# Designing a minibinder for the exodeoxyribonuclease 7 small subunit

A lysine stands out among the nonpolar side chains of this helical site, offering both a charged tip for hydrogen bonds and a long hydrocarbon stem to lean on. It belongs to the target, the exodeoxyribonuclease 7 small subunit from a Bacteroidales bacterium.

Target sequence: MKDKMSYEEAFTELEQLVTGIEDPERDLSGIENDVKRAMELIKYCKDTIKGEQDKIETIINKSDDDNEDI

Starting binder, 87 residues: SKKEKLRKIFKPNQRVNLLIARILLFVIKNFKKEGYDELPAELIEELAKFDPDPETAQLRAKLVKAVDNDEDDLVEEILKKFIKKNQ

The predicted pose of the binder on its target:
């Protein structure tokens, strides 16, 4: 496994954690650690989404400027 | 197009928000009586974070008020509606 997790890997782990946390037959042992890990993955996914928003906004601004050359 | 590029990130954000709402519902039901009062606020903050949809910001405001007023039934109702709408 690489040191840097992809968004898709993080989302998949997050989805599996949430499904396990919601299981009514799961005991509460270890669930605090699962919620903590889920929070880490949420923050990672949200930061990744923010990065993509910033890239798209940059591209939109450049696209307006680039029309002058053509 | 510019619209299509922005739309590509809207769905991933909504998918994460759905998972946050599911965890938050679990935490309200199970962890609040265990003294983990800060977990709901942290989850609510992430729910609205970086989401350009004003409806999500409105949802966050409703959840913050309900949690501050200790209205667990209202928090649960709001979350269940959100989850149902986004399935």
């Amino acid at each position: 496994m690489k040191d840097k997790m992809s968004y898709e890997e993080a989302f998949t782990e997050l989805e599996q954690l949430v499904t396990g946390i919601e299981d009514p037959e799961r005991d509460l042992s270890g669930i605090e650690n699962d919620v903590k890990r889920a929070m880490e993955l949420i923050k990672y996914c949200k930061d990744t989404i923010k990065g993509e928003q910033d890239k798209i906004e940059t591209i939109i601004n450049k696209s307006d400027d680039d029309n002058e050359d053509i | 197009s510019k619209k299509e590029k922005l739309r590509k990130i809207f769905k991933p954000n909504q998918r994460v928000n759905l998972l946050i709402a599911r965890i938050l519902l679990f935490v309200i039901k199970n962890f609040k009586k265990e003294g983990y009062d800060e977990l709901p606020a942290e989850l609510i903050e992430e729910l609205a974070k970086f989401d350009p949809d004003p409806e999500t910001a409105q949802l966050r405001a409703k959840l913050v008020k309900a949690v501050d007023n200790d209205e667990d039934d209202l928090v649960e109702e709001i979350l269940k509606k959100f989850i149902k709408k986004n399935q």

All structures and binding outcomes here are computed, not measured.

The lysine is target K46. The starting binder hydrogen-bonds to it through N13 and N17 and through the backbone of E46, L47 and K49. The binder's first helix also runs along a nonpolar strip that includes target I21, V18, F11, I49 and I56, while its second helix covers target M39 and I42.

Every substitution is made in the binder, and each variant is compared with the baseline, the best design up to that point.

## Variant 1

K5 rests on target I56, and N17 hydrogen-bonds to target K46. What do K5->R and N17->E do? The variant ranks lower. R5 only grazes the target, and although E17 forms a salt bridge with target K46, the binder's K49 and F50 lose contacts with that lysine. The new charge pair may not repay the disturbance.

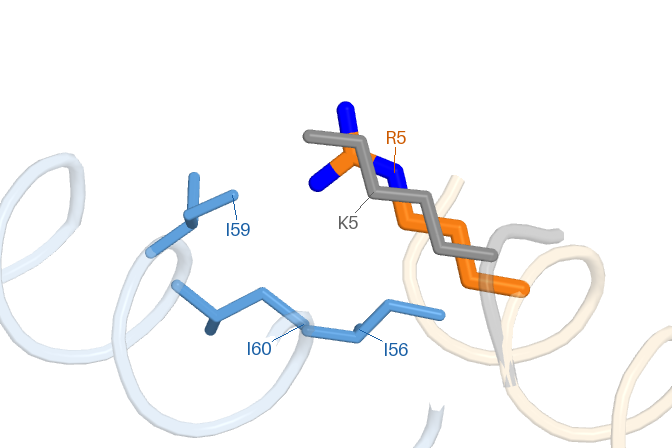
K5->R beside target I56, I59 and I60, with the old side chain gray, the new one orange and target residues blue. Each close-up shows one of several predicted models, with close polar atoms joined by dashes; a bond that most other predictions lack is treated as absent in the text.

## Variant 2

L6 touches target I56 and I60, R15 target F11, F31 target I31, and E46 target I42, K43 and K46. How do L6->V, R15->I, F31->Y and E46->D fare? Predicted binding is weaker. I15 still meets target F11, but V6 and Y31 make no lasting contact, and D46 keeps only its backbone hydrogen bond. Packing lost in several places is a plausible cause.

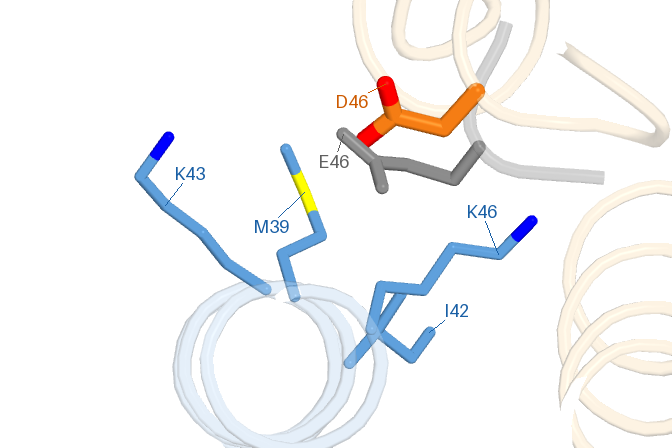
E46->D with target M39, I42, K43 and K46.

## Variant 3

K2 pairs with target D64, while N13, V16 and N17 all meet target K46. What follows from K2->D, N13->W, V16->I and N17->Y? The variant underperforms in silico. W13 gains a hydrogen bond to target Q53, but the asparagines' bonds to the lysine are gone, and D2 sits near the like-charged target D64. Either change could contribute.

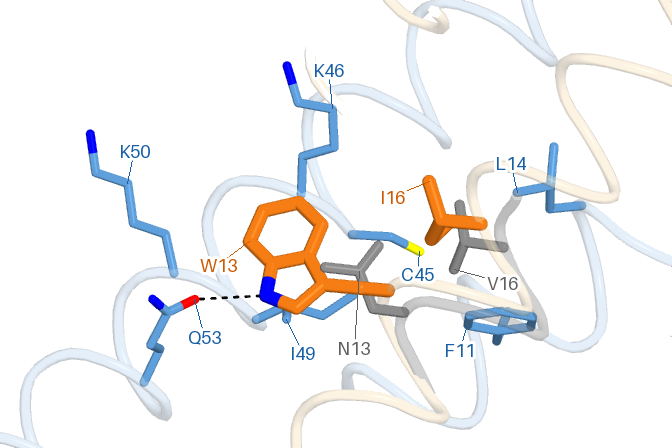
V16->I and N13->W among target F11, C45, K46, I49 and Q53.

## Variant 4

I9 lies on target Q53, N13 bonds to target K46, R15 touches target F11, and L19 spans target F11, L14, E15 and V18. Where do I9->M, N13->Y, R15->K and L19->K leave the design? It ranks about level, so the baseline stays. K19 keeps most of the leucine's packing and pairs with target E15, while Y13 bonds to target Q53 instead. Gains and losses may cancel.

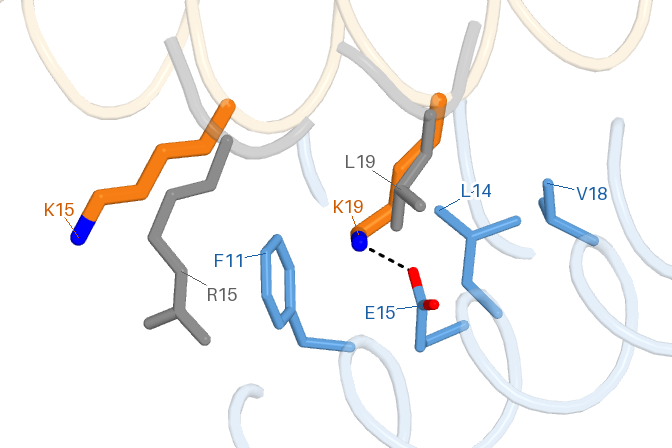
L19->K and R15->K against target F11, L14, E15 and V18.

## Variant 5

What about K2->H and R15->E, given that K2 meets target I60 and D64 and R15 leans on target F11? Predicted binding is essentially unchanged. H2 trades the salt bridge for contact with target I59, and the new glutamate still reaches target F11. Neither original positive charge seems essential.

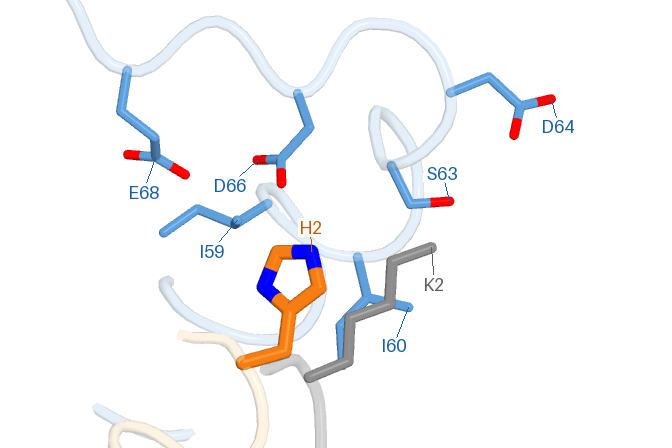
K2->H near target I59, I60 and D64.

## Variant 6

K5 touches target I56 and L43 target M39, while N17 and Y36 hydrogen-bond to target K46 and E32, respectively. How does the design respond to K5->E, N17->A, Y36->D and L43->M? It ranks far lower. Of the new residues only M43 stays engaged, and binder N13 also loses its bond to target K46. Removing so much contact at once probably explains the size of the drop.

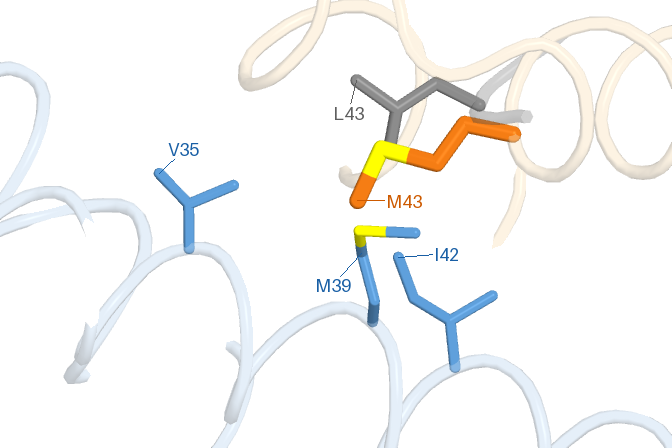
L43->M beside target V35, M39 and I42.

## Variant 7

K2 and L6 both touch target I60, I20 sits on target I42, and the L47 backbone bonds to target K46. What comes of K2->D, L6->V, I20->V and L47->Q? Predicted binding is much weaker. V20 still meets target I42, but V6 makes only glancing contact, and binder positions 46 and 47 lose their backbone bonds to the lysine. The end of the second helix may be less well seated.

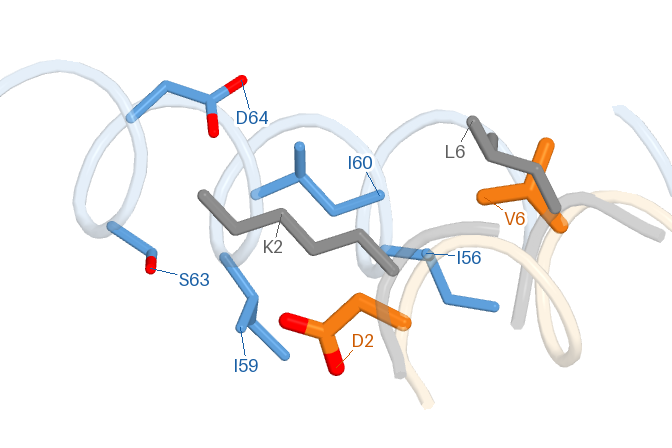
K2->D and L6->V with target I56, I59, I60 and D64.

## Variant 8

L19 covers the patch around target F11 and L14, and I20 contacts target I42. How do L19->H and I20->V compare? They underperform in silico. Both new residues keep the same partners, but backbone bonds from P12 to target Y7 and from E46 to target K46 disappear. A more polar ring and a shorter side chain may fit this nonpolar surface less snugly.

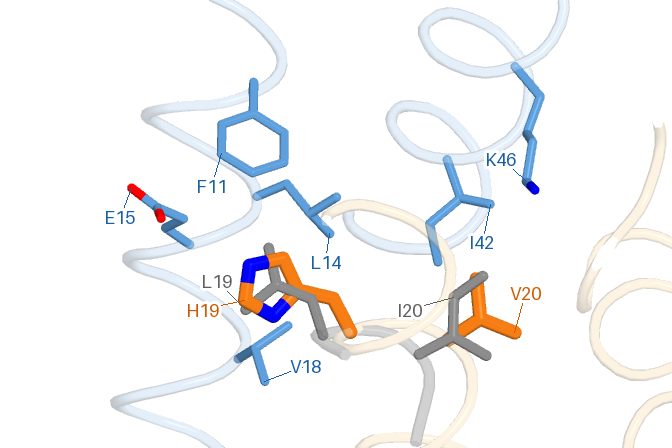
L19->H and I20->V facing target F11, L14, V18 and I42.

## Variant 9

P12 lies against target Y7 and I49, and N17 bonds to target K46. What happens with P12->M and N17->E? The variant ranks lower. M12 preserves the proline's contacts, while E17 again pairs with the lysine as binder K49 and F50 lose contacts there. The echo of variant 1 suggests that a neutral amide suits this spot better than an acid.

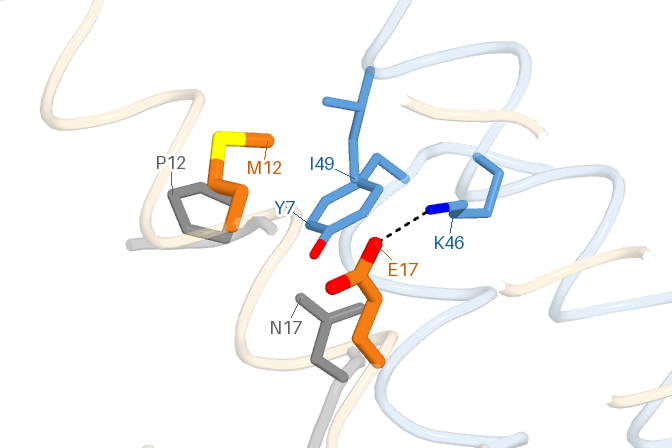
P12->M and N17->E with target Y7, K46 and I49.

## Variant 10

L6 leans on target I56 and I60, and F50 lies across target K46 and K50, its backbone bonded to target Q53. What is the effect of L6->A and F50->L? Predicted binding weakens. A6 falls out of contact, and L50 keeps the lysines but loses the backbone bond. Either loss could be responsible.

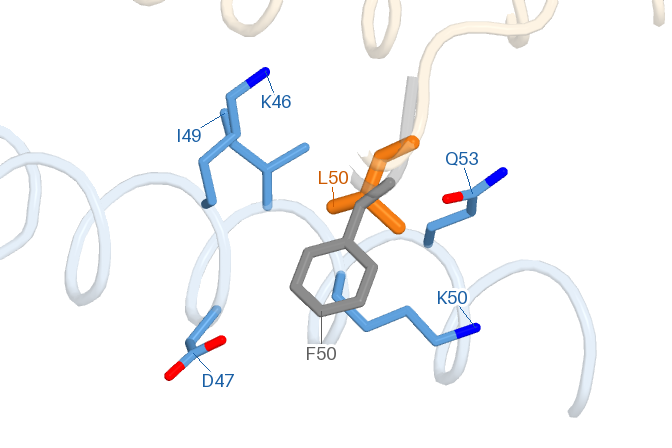
F50->L beside target K46, K50 and Q53.

## Variant 11

L6 touches target I56 and I60, P12 target Y7 and I49, R15 target F11, and F26 target I21 and I31. How do L6->R, P12->K, R15->G and F26->W fare together? The variant outperforms the baseline in silico, and all four substitutions are carried forward.

W26 keeps the ring's packing, extends it to target E22 and hydrogen-bonds to the backbone of target I21, something an indole NH can do and phenylalanine's ring cannot. K12 retains the proline's packing, while R6 and G15 only brush the target. Tryptophan is the likeliest contributor, though it is not tested alone.

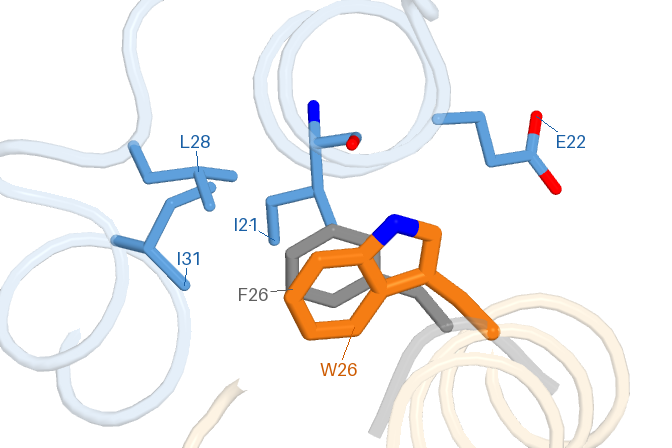
F26->W with target I21, E22, L28 and I31.

## Variant 12

In the new baseline, K5 touches target I56, E34 target L28, and K49 target K46, while E42 skims target M39. What do K5->R, E34->L, E42->M and K49->R bring? The rank hardly moves, and they are not kept. M42 settles onto target M39 and R49 pairs with target D47, but L34 loses contact. Added contacts need not improve a prediction.

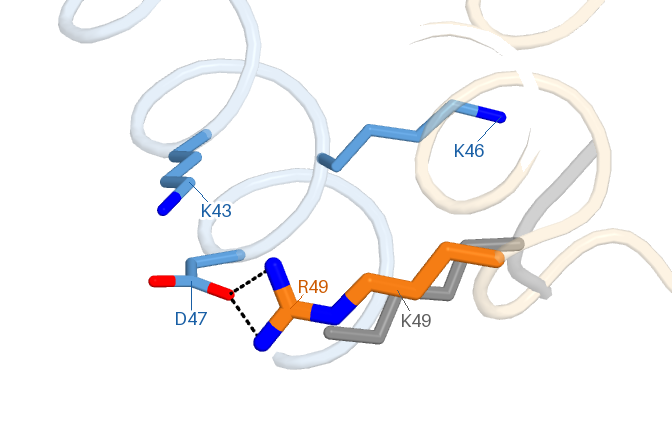
K49->R near target K43, K46 and D47.

## Variant 13

Neither G35, in a loop, nor A57, in the third helix, holds a steady contact with the target. What changes with G35->K and A57->I? Predicted binding stays about the same. K35 just reaches target E32 and I57 remains unengaged, which probably explains the lack of effect.

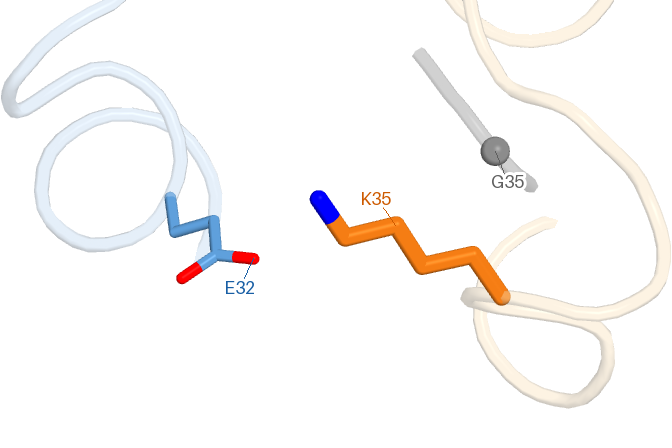
G35->K near target E32, with the old binder overlaid on the new pose.

## Variant 14

L19 still covers target F11, L14, E15 and V18, and I20 rests on target I42. How does L19->H fare when paired with I20->R? The variant underperforms by a wide margin in silico. Both positions keep their partners, but R20 brings positive charge close to target K46, and binder E46 loses its hold on target I42 and K46. Repulsion and crowding could explain a steeper fall than in variant 8, although the baselines differ.

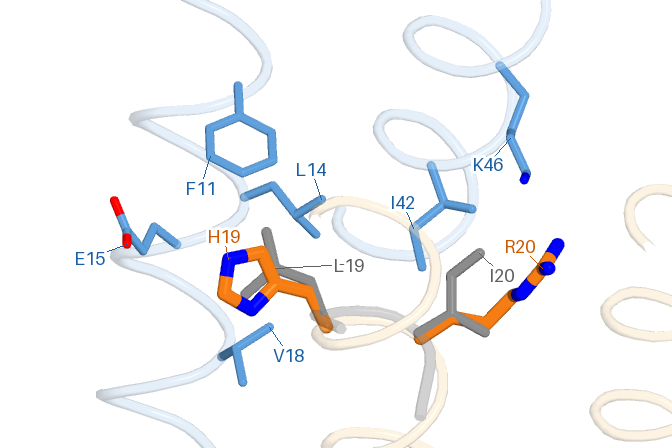
L19->H and I20->R with target F11, V18, I42 and K46.

## Variant 15

S1 has no lasting target contact, whereas F50 engages target K46, K50 and Q53. Where do S1->N and F50->L rank? They rank below the baseline. N1 stays free, and L50 now meets target I42 and K43, while binder E46 loses contacts. The phenylalanine may help hold this loop in place.

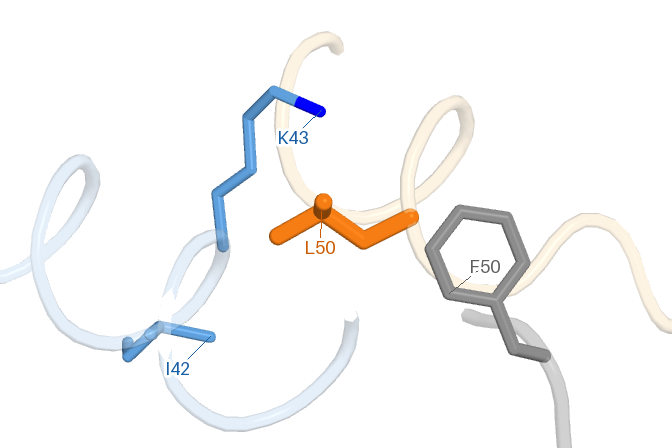
F50->L with target I42 and K43, the old binder superimposed on the new pose.

## Variant 16

K2 now rests on target I59, and I23 on target V18. What results from K2->N and I23->L? Predicted binding is stronger, and this variant becomes the baseline. N2 scarcely touches the target, while L23 shifts to target I21. Binder R22 gains a hydrogen bond to target T19, and binder F31 and K33 reach target E32. Leucine's different branching may let this end of the helix settle better, but the two substitutions are not separated.

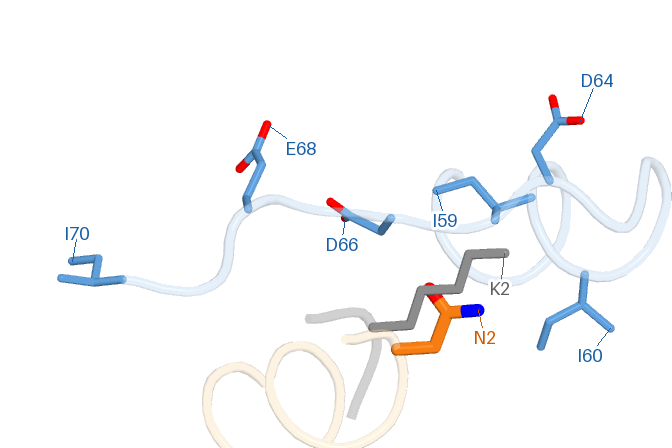
K2->N near target I59, I60 and D64.

## Variant 17

I20 contacts target I42, and the K49 backbone bonds to target K46. How does the design take I20->T and K49->E? It ranks lower. Both contacts persist, but N17 loses its bond to target K46 and K33 its salt bridge to target E32. The smaller, polar threonine may be a poorer partner for the target's isoleucine.

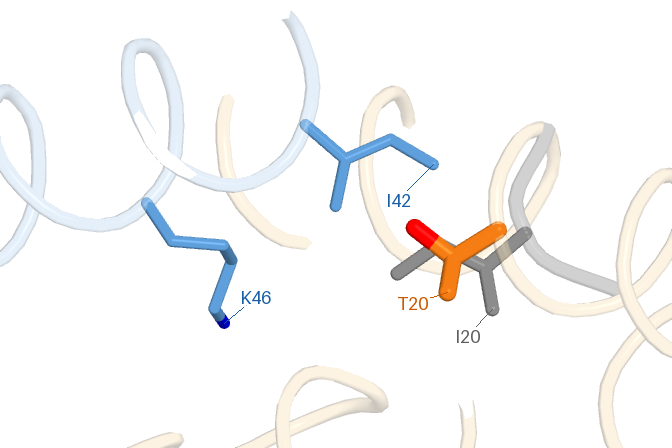
I20->T beside target I42 and K46.

## Variant 18

G35 has no steady partner, and K49 holds target K46 through its backbone. What if G35->K and K49->E come together? The pair underperforms in silico. K35 forms a salt bridge with target E32 as binder K33 loses its own, and E49 leaves the target. One charge pair seems merely to replace another, leaving the lost backbone bond uncompensated.

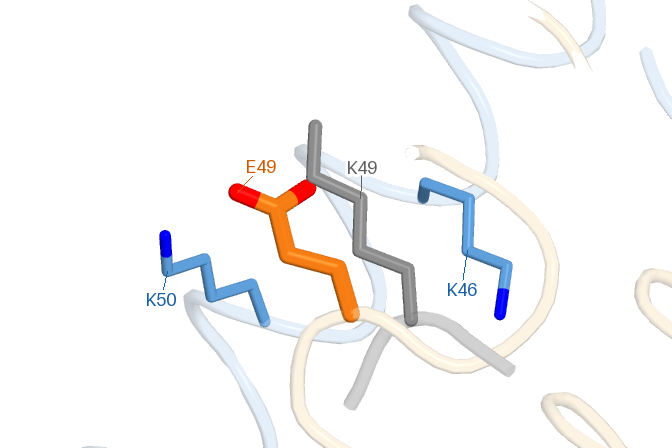
K49->E with target K46 and K50.

## Variant 19

With S1 unengaged and F50 lying across target K46 and K50, what do S1->N and F50->D produce? Predicted binding is weaker. Neither new residue makes a stable contact, despite the lysines near D50. This spot appears to favor a ring against the lysine stems over an opposite charge.

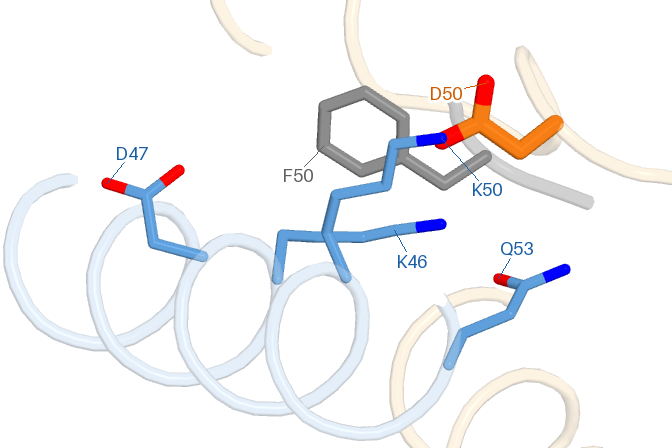
F50->D near target K46, D47, K50 and Q53.

## The resulting design

Variant 16 is the best design overall. It carries K2->N, L6->R, P12->K, R15->G, I23->L and F26->W, ranks higher than the start and has a confidently predicted interface.

Final sequence: SNKEKRRKIFKKNQGVNLLIARLLLWVIKNFKKEGYDELPAELIEELAKFDPDPETAQLRAKLVKAVDNDEDDLVEEILKKFIKKNQ

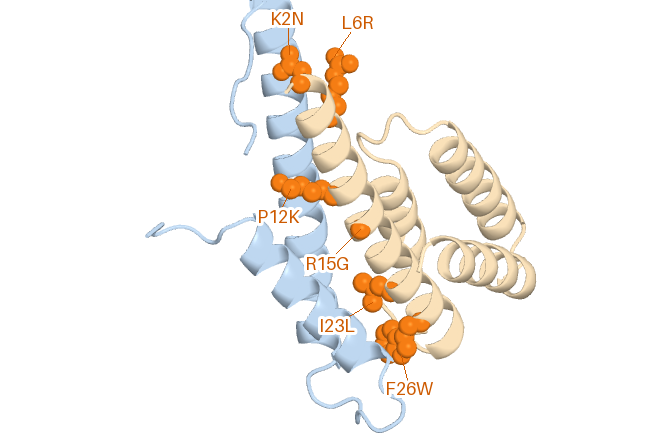
The whole final complex, with the target pale blue, the binder pale orange and side chains that differ from the start as orange spheres.

## What this target wants

The predictions favor surrounding target K46 with neutral hydrogen-bond acceptors: the binder's N13 and N17, and its backbone at positions 46, 47 and 49, with the aromatic F50 alongside. Every variant that replaces N17 or F50 ranks lower, though always in company with other substitutions.

Along the first helix, they favor nonpolar side chains, with V16 and L19 against target F11 and I20 against target I42. Binder position 19 appears to tolerate lysine, whereas variants with valine, threonine or arginine at position 20 all rank lower. Both improvements add contact with target I21, pointing to leucine at binder position 23 and tryptophan at 26. Binder positions 2 and 15 accept varied chemistry.

The predictions argue against putting acids at binder positions 17, 49 or 50 simply because target lysines are nearby. They also disfavor a positive charge at binder position 20, and combinations that strip hydrogen bonds from target K46 while weakening the packing around it.